The target was a bacterial DUF559 domain-containing protein: MAIIARARAMRKALTPSEARLWVALRELRHEGLHFRRHAPLRGYYLDFFCWARGVIVEVDGGSHLDEDRARQDRVRDVVFAREGLITLRYDNLMVRDELAQVVEDVRGRCLARPTRSPLRGDHPPPQGEGEDFS

The starting binder was a nanobody, numbered sequentially along its chain: ELQLVESGGGLVQAGGSLTVSCAASGFTVSDYIMGWSRQAPGKERELVAYILKDGDTGYEDTVKGRFTISRDNAKNTLYLQMNSLKPEDTAMYYCAREGDTDFSWDYWGQGTQVTVSG

Folding the sequences together gives this model.
């Protein structure tokens, strides 16, 4: 017997589309592209982040209806661009319907960028340790 | 009629193992992204494992290496094998299916209780 529980009860969990994207992005590790999920950086939590290439991937739920969110996204993108990071934004429909193209776009953008050095060691930046990313 | 019926919960000692099942009807489990969530008293539901249409899986960090999601397409049933259980794994476990039109988990069962003592 199914009881419908909307996204409010699950807002800290991956959506199905985000889960599909994560599994696909995780496979890029075999090409040396290591993504972190829900990565903390500069007071923000990033959906997916490849520190070595400075690429942020965000899945948007069609938030064009909310000007405050759009403004906050623009501010964040400018902050990270000043540090040499790029943000790739894809809406849920692109992830659902064009996943292969989304993944190839992410892969291509990553491979076109120089590899960045870790700030504090040889391993991927640790989640939750503050400002290790740059 | 779409139905998700969980079973297999119970009381188990810390370090033990338990498998919970989710029998689905009204749809084919391999046609959808399926998942297991849990909710402990006083906490929000959290997604602990999911399985994609092609069979690829994913896990939350707190259960990775201990829990295994799987499905049996002939029985139209989703499973969660839980090993090395800890008291903090105590929760109501829910089977979930992705929605038809929205990018959320829209269909849920009634849940099965897992209680880990010790």

All structures and binding effects here are computed predictions that only experiments could confirm.

The first candidate carried F103D in the binder's CDR3, and its predicted binding was judged far better than that of the starting design. F103 had rested against the target's N92, L93 and R96. In a shifted pose, D103 stayed against N92 and formed hydrogen bonds with the target's T15 and with both the side chain and backbone of S17. A short carboxylate is a good acceptor for hydroxyl and backbone amide groups, which probably explained the gain. Elsewhere, the binder's E98 gained a salt bridge to the target's R20, although the binder's K53 brought a like charge near that arginine. This candidate became the template, the best design so far and the basis for further mutations.

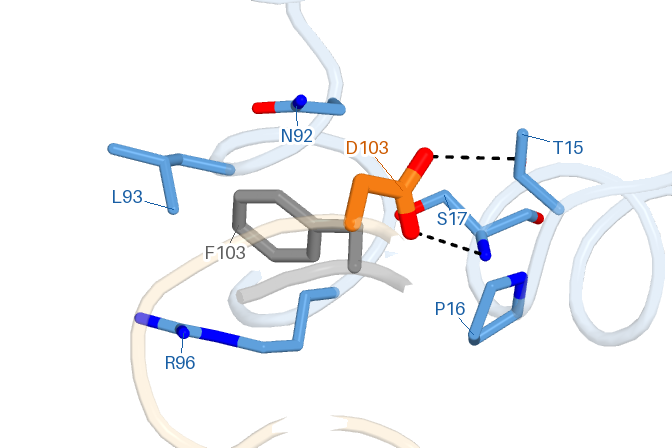
F103D, with the old side chain in gray, the new one in orange, and target residues T15, P16, S17, N92, L93 and R96 in blue. The close-ups each come from a single predicted structure, whose polar contacts are dashed; a bond that most other predictions lack is treated as absent in the text.

With D100Y and D103G together in CDR3, predicted affinity fell far below the template's. The pose shifted, and Y100 made a backbone hydrogen bond to the target's R96, which D100 had only grazed. G103, lacking a side chain, lost the hydrogen bonds to the target's T15 and S17. That loss was the likelier cause, though the two mutations were not separated, and neither was kept.

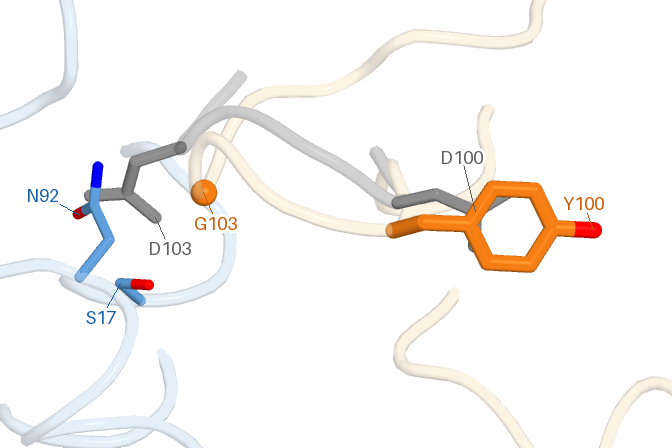
D100Y and D103G near target residues S17 and N92, with the old binder laid onto the new pose.

The D103E candidate was expected to bind less readily than the template. Glutamate kept the charge but added a methylene group, and it hydrogen-bonded to the target's N92 instead of T15 and S17. The binder's neighboring D102 picked up hydrogen bonds to S17 and a salt bridge to R20 on the target, apparently without making up the difference. Side-chain length thus seemed to matter as well as charge, and D103 stayed.

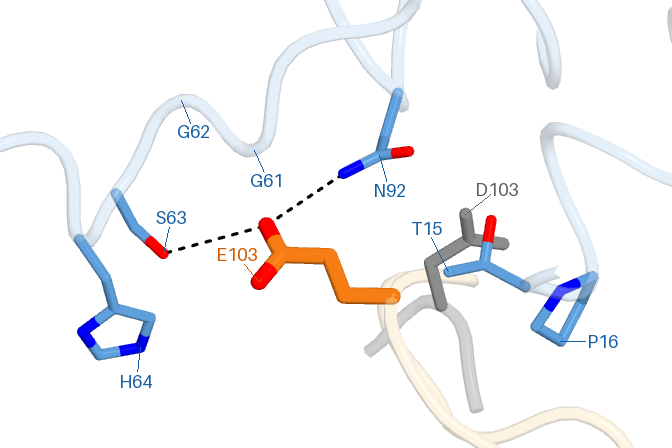
D103E with target residues T15, P16, G61 through H64, and N92.

D100E was assessed next, and its computed binding was equivalent to the template's. Both aspartate and glutamate at this CDR3 position only brushed the target's R96, so the longer side chain had little to disturb. The template was unchanged.

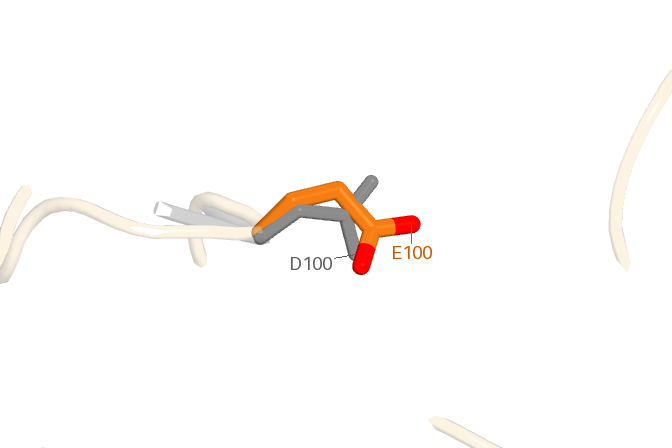
D100E, with no target residue close enough to be drawn.

Combining I33R in CDR1 with D103S in CDR3 sharply decreased predicted affinity. In the template, I33 lay against the target's P16 and R20, while D103 held T15 and S17. The candidate could not be placed reliably on the target, so its new contacts were unknown. Arginine may have been repelled by R20, and serine may have been a poor substitute for the carboxylate. Both mutations were dropped.

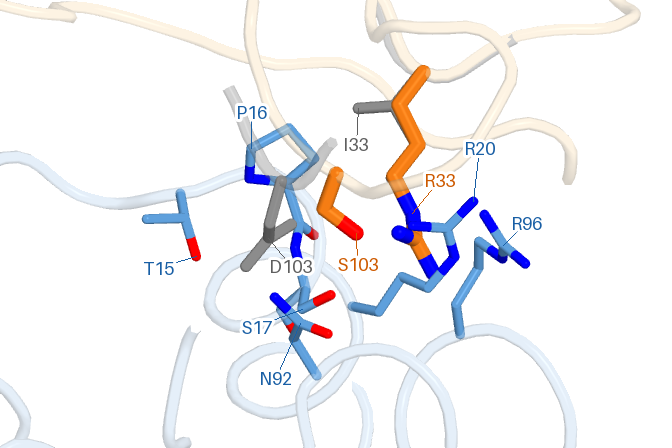
I33R and D103S laid onto the template's pose, among target residues T15, P16, S17, R20, N92 and R96.

A candidate with L52V in CDR2 and E98R in CDR3 was modelled as binding far less readily than the template. L52 had contacted the target's V23, and E98 had sat against P16 while pairing with R20. No dependable pose emerged. Reversing the charge at 98 would plausibly turn attraction into repulsion, and the shorter valine might fall short of V23, but either could have been responsible. The pair was discarded.

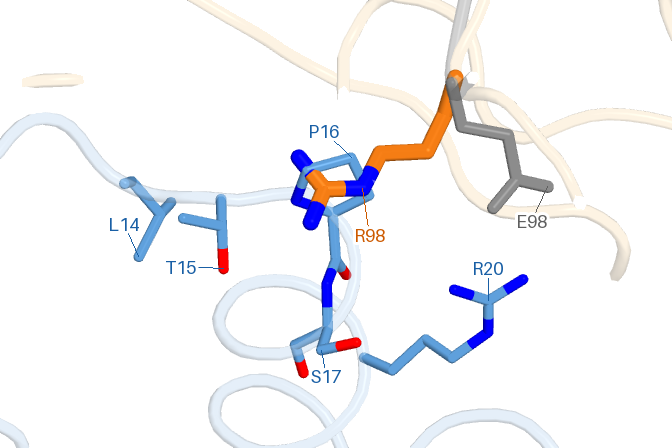
E98R laid onto the template's pose, with target residues L14, T15, P16, S17 and R20.

When L52M and D103V were tried together, predicted binding was judged far worse, and the template stood. The bound arrangement was again uncertain. Methionine might have preserved leucine's nonpolar contact with the target's V23, whereas a valine side chain could not reproduce aspartate's hydrogen bonds to T15 and S17. Suspicion therefore fell on D103V, without proof.

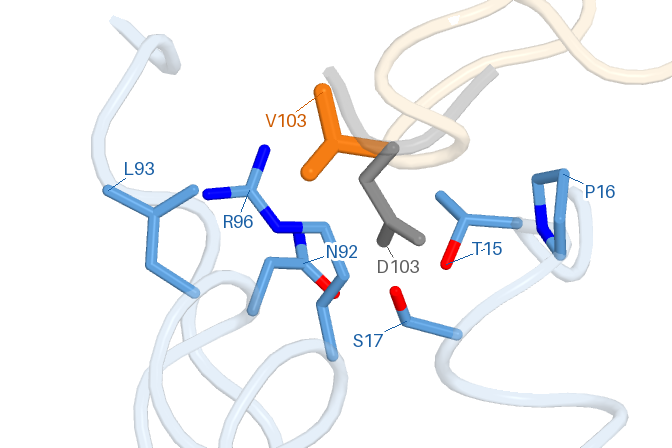
D103V with target residues T15, P16, S17, N92, L93 and R96.

The CDR3 mutations D103Y and W105I greatly lowered computed affinity relative to the template. W105 had donated a hydrogen bond to the backbone of the target's L14 and lain against T15 and P16. Isoleucine has no side-chain donor, and tyrosine is much bulkier than aspartate, so two neighboring anchors may have been lost at once. No trustworthy structure was available to confirm this, and neither mutation was retained.

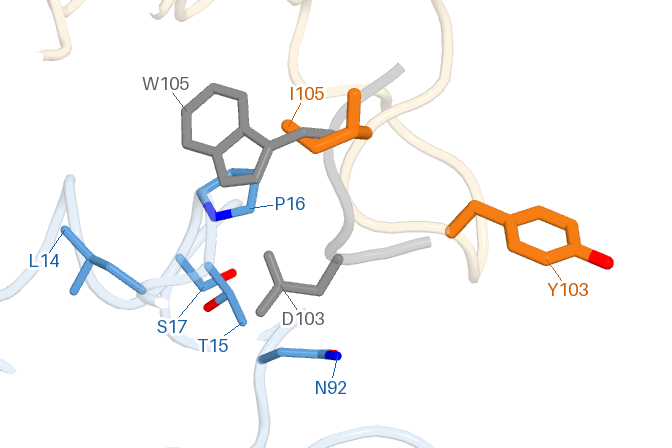
D103Y and W105I laid onto the template's pose, with target residues L14 through S17 and N92.

The D100Q candidate was predicted to bind about as readily as the template. Like aspartate, glutamine made only glancing contact with the target's R96, suggesting that the negative charge at this position contributed little. D100 remained.

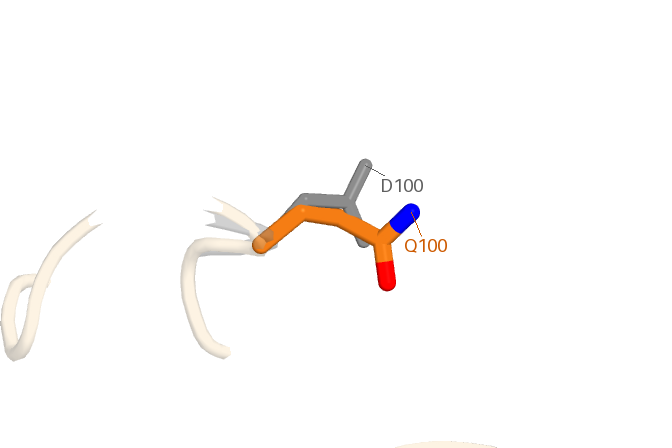
D100Q, with the old binder laid onto the new pose and no target residue near enough to be drawn.

I33Y was evaluated alone in CDR1, and its modelled binding was far worse than the template's. Isoleucine had fitted against the target's P16 and R20, but the tyrosine candidate found no convincing placement. The space beside these helical residues may have been too tight for an aromatic ring. The mutation was rejected.

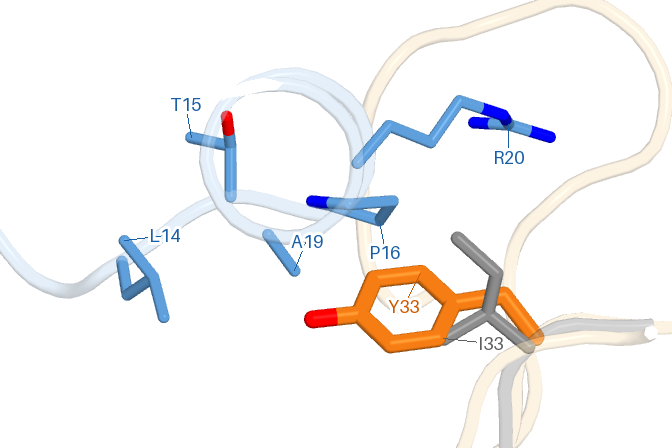
I33Y laid onto the template's pose, with target residues L14, T15, P16, A19 and R20.

With L52E in CDR2, predicted affinity dropped steeply, so the template kept its leucine. L52 had made a hydrophobic contact with the target's V23, while the position of E52 could not be established. Pressing a carboxylate against valine would strip away its water without supplying a polar partner, a likely reason for the loss.

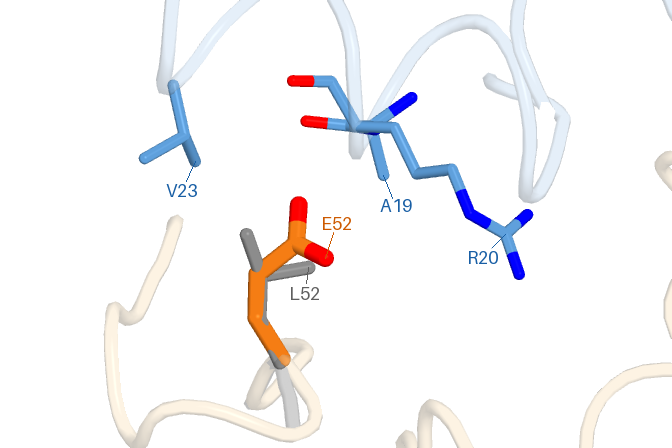
L52E laid onto the template's pose, with target residues A19, R20 and V23.

A candidate carrying only W105I was expected to bind much less readily than the template, and it was set aside. It too lacked a reliable pose, showing that this mutation was damaging in the predictions even without D103Y. Hydrophobicity alone seemed unable to replace the indole, which offered both a broad face to the target's T15 and P16 and a hydrogen bond to the L14 backbone.

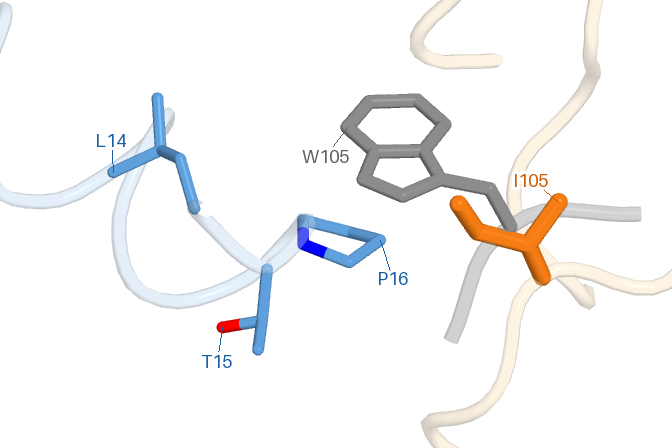
W105I laid onto the template's pose, with target residues L14, T15 and P16.

I33R in CDR1 was then paired with E98S in CDR3, and computed binding was judged far worse. Both original residues had touched the target's P16 and R20, and their replacements could not be located with confidence. Together the mutations added a positive charge and removed a negative one where R20 had been bound, probably making that surface inhospitable to the target's arginine. Neither was carried forward.

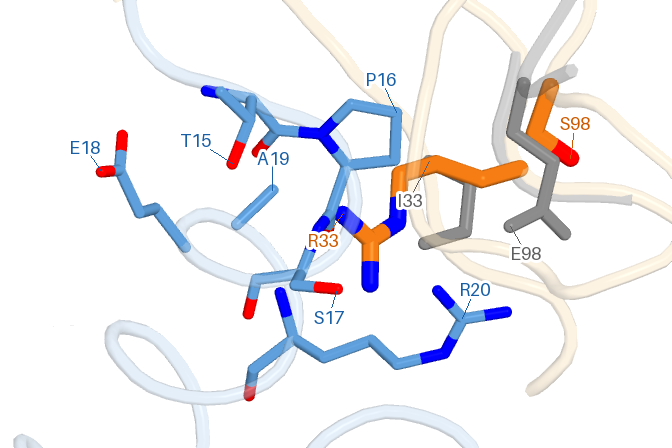
I33R and E98S laid onto the template's pose, with target residues T15 through R20.

W105V in CDR3 left predicted affinity far below the template's. The binder adopted a different pose, in which V105 merely skimmed the target's T15, with no hydrogen bond to L14 and no packing against P16. As with isoleucine, a small branched side chain appeared unable to do the work of tryptophan, and W105 was retained.

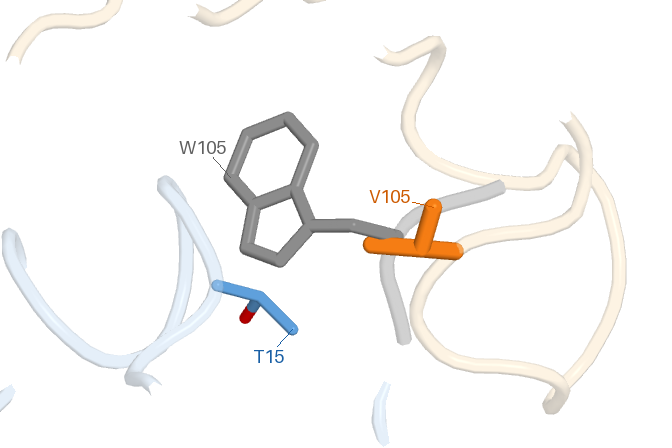
W105V beside target residue T15, with the old binder laid onto the new pose.

The candidate combining I33L in CDR1 with Y50W in CDR2 was predicted to bind more readily than the template. L33 preserved isoleucine's contacts with the target's P16 and R20. W50 kept tyrosine's contacts with the target's L14 and A19, extended along the helix to W22 and V23, and hydrogen-bonded to the A19 backbone. Elsewhere, the binder's K53 no longer sat near the target's R20, but its K64 approached the like-charged R26 and its W105 lost contact with T15. The larger ring at 50 was the most plausible source of the gain, although neither mutation was tested alone. Both were kept.

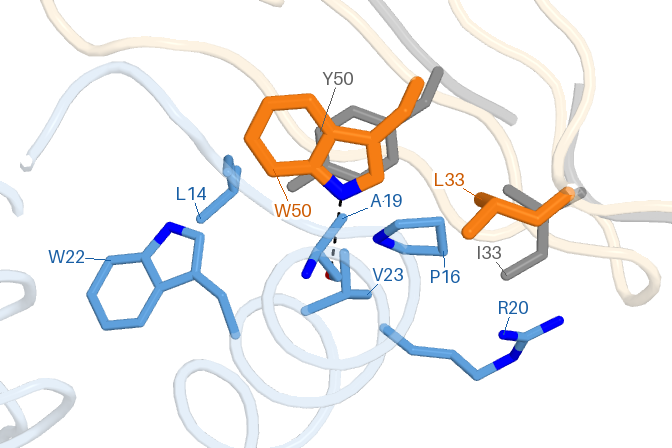
I33L and Y50W with target residues L14, P16, A19, R20, W22 and V23.

The best design overall carried I33L, Y50W and F103D, had a confidently modelled interface, and was predicted to bind far better than the start: ELQLVESGGGLVQAGGSLTVSCAASGFTVSDYLMGWSRQAPGKERELVAWILKDGDTGYEDTVKGRFTISRDNAKNTLYLQMNSLKPEDTAMYYCAREGDTDDSWDYWGQGTQVTVSG

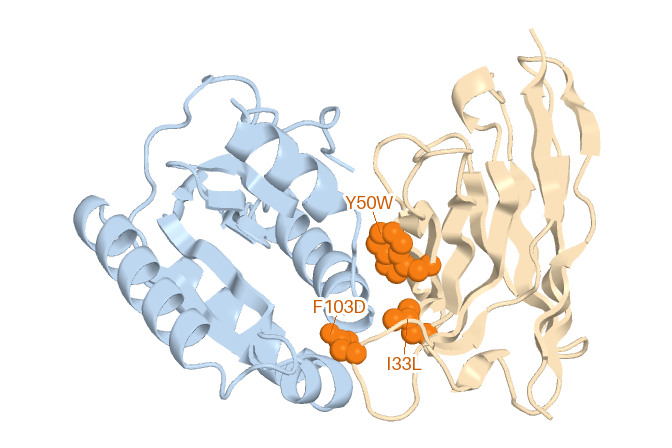
The whole final complex, with the target in pale blue, the binder in pale orange and the side chains that differ from the start as orange spheres.

Against this target, the predictions favored a binder that gripped the stretch from L14 to V23 with both hydrogen bonds and close packing. Binder position 103 was best served by aspartate, a short acceptor for the target's T15 and S17. Tryptophans at 105 and 50 each combined a broad nonpolar surface with a hydrogen bond to the target's backbone. Medium-sized aliphatic side chains suited 33 and 52, against the target's P16, R20 and V23, and glutamate at 98 complemented R20. The framework added contacts that were never varied, with the binder's L47, E60 and K64 meeting the target's L14, R37 and D132, respectively. Position 100 accepted aspartate, glutamate or glutamine about equally.

The predictions disfavored a longer acid or an aromatic ring at 103, small branched residues at 105, tyrosine at 33 and a negative charge at 52. They also argued against placing arginine at 33 or 98, opposite the target's R20, although that evidence came only from paired mutations.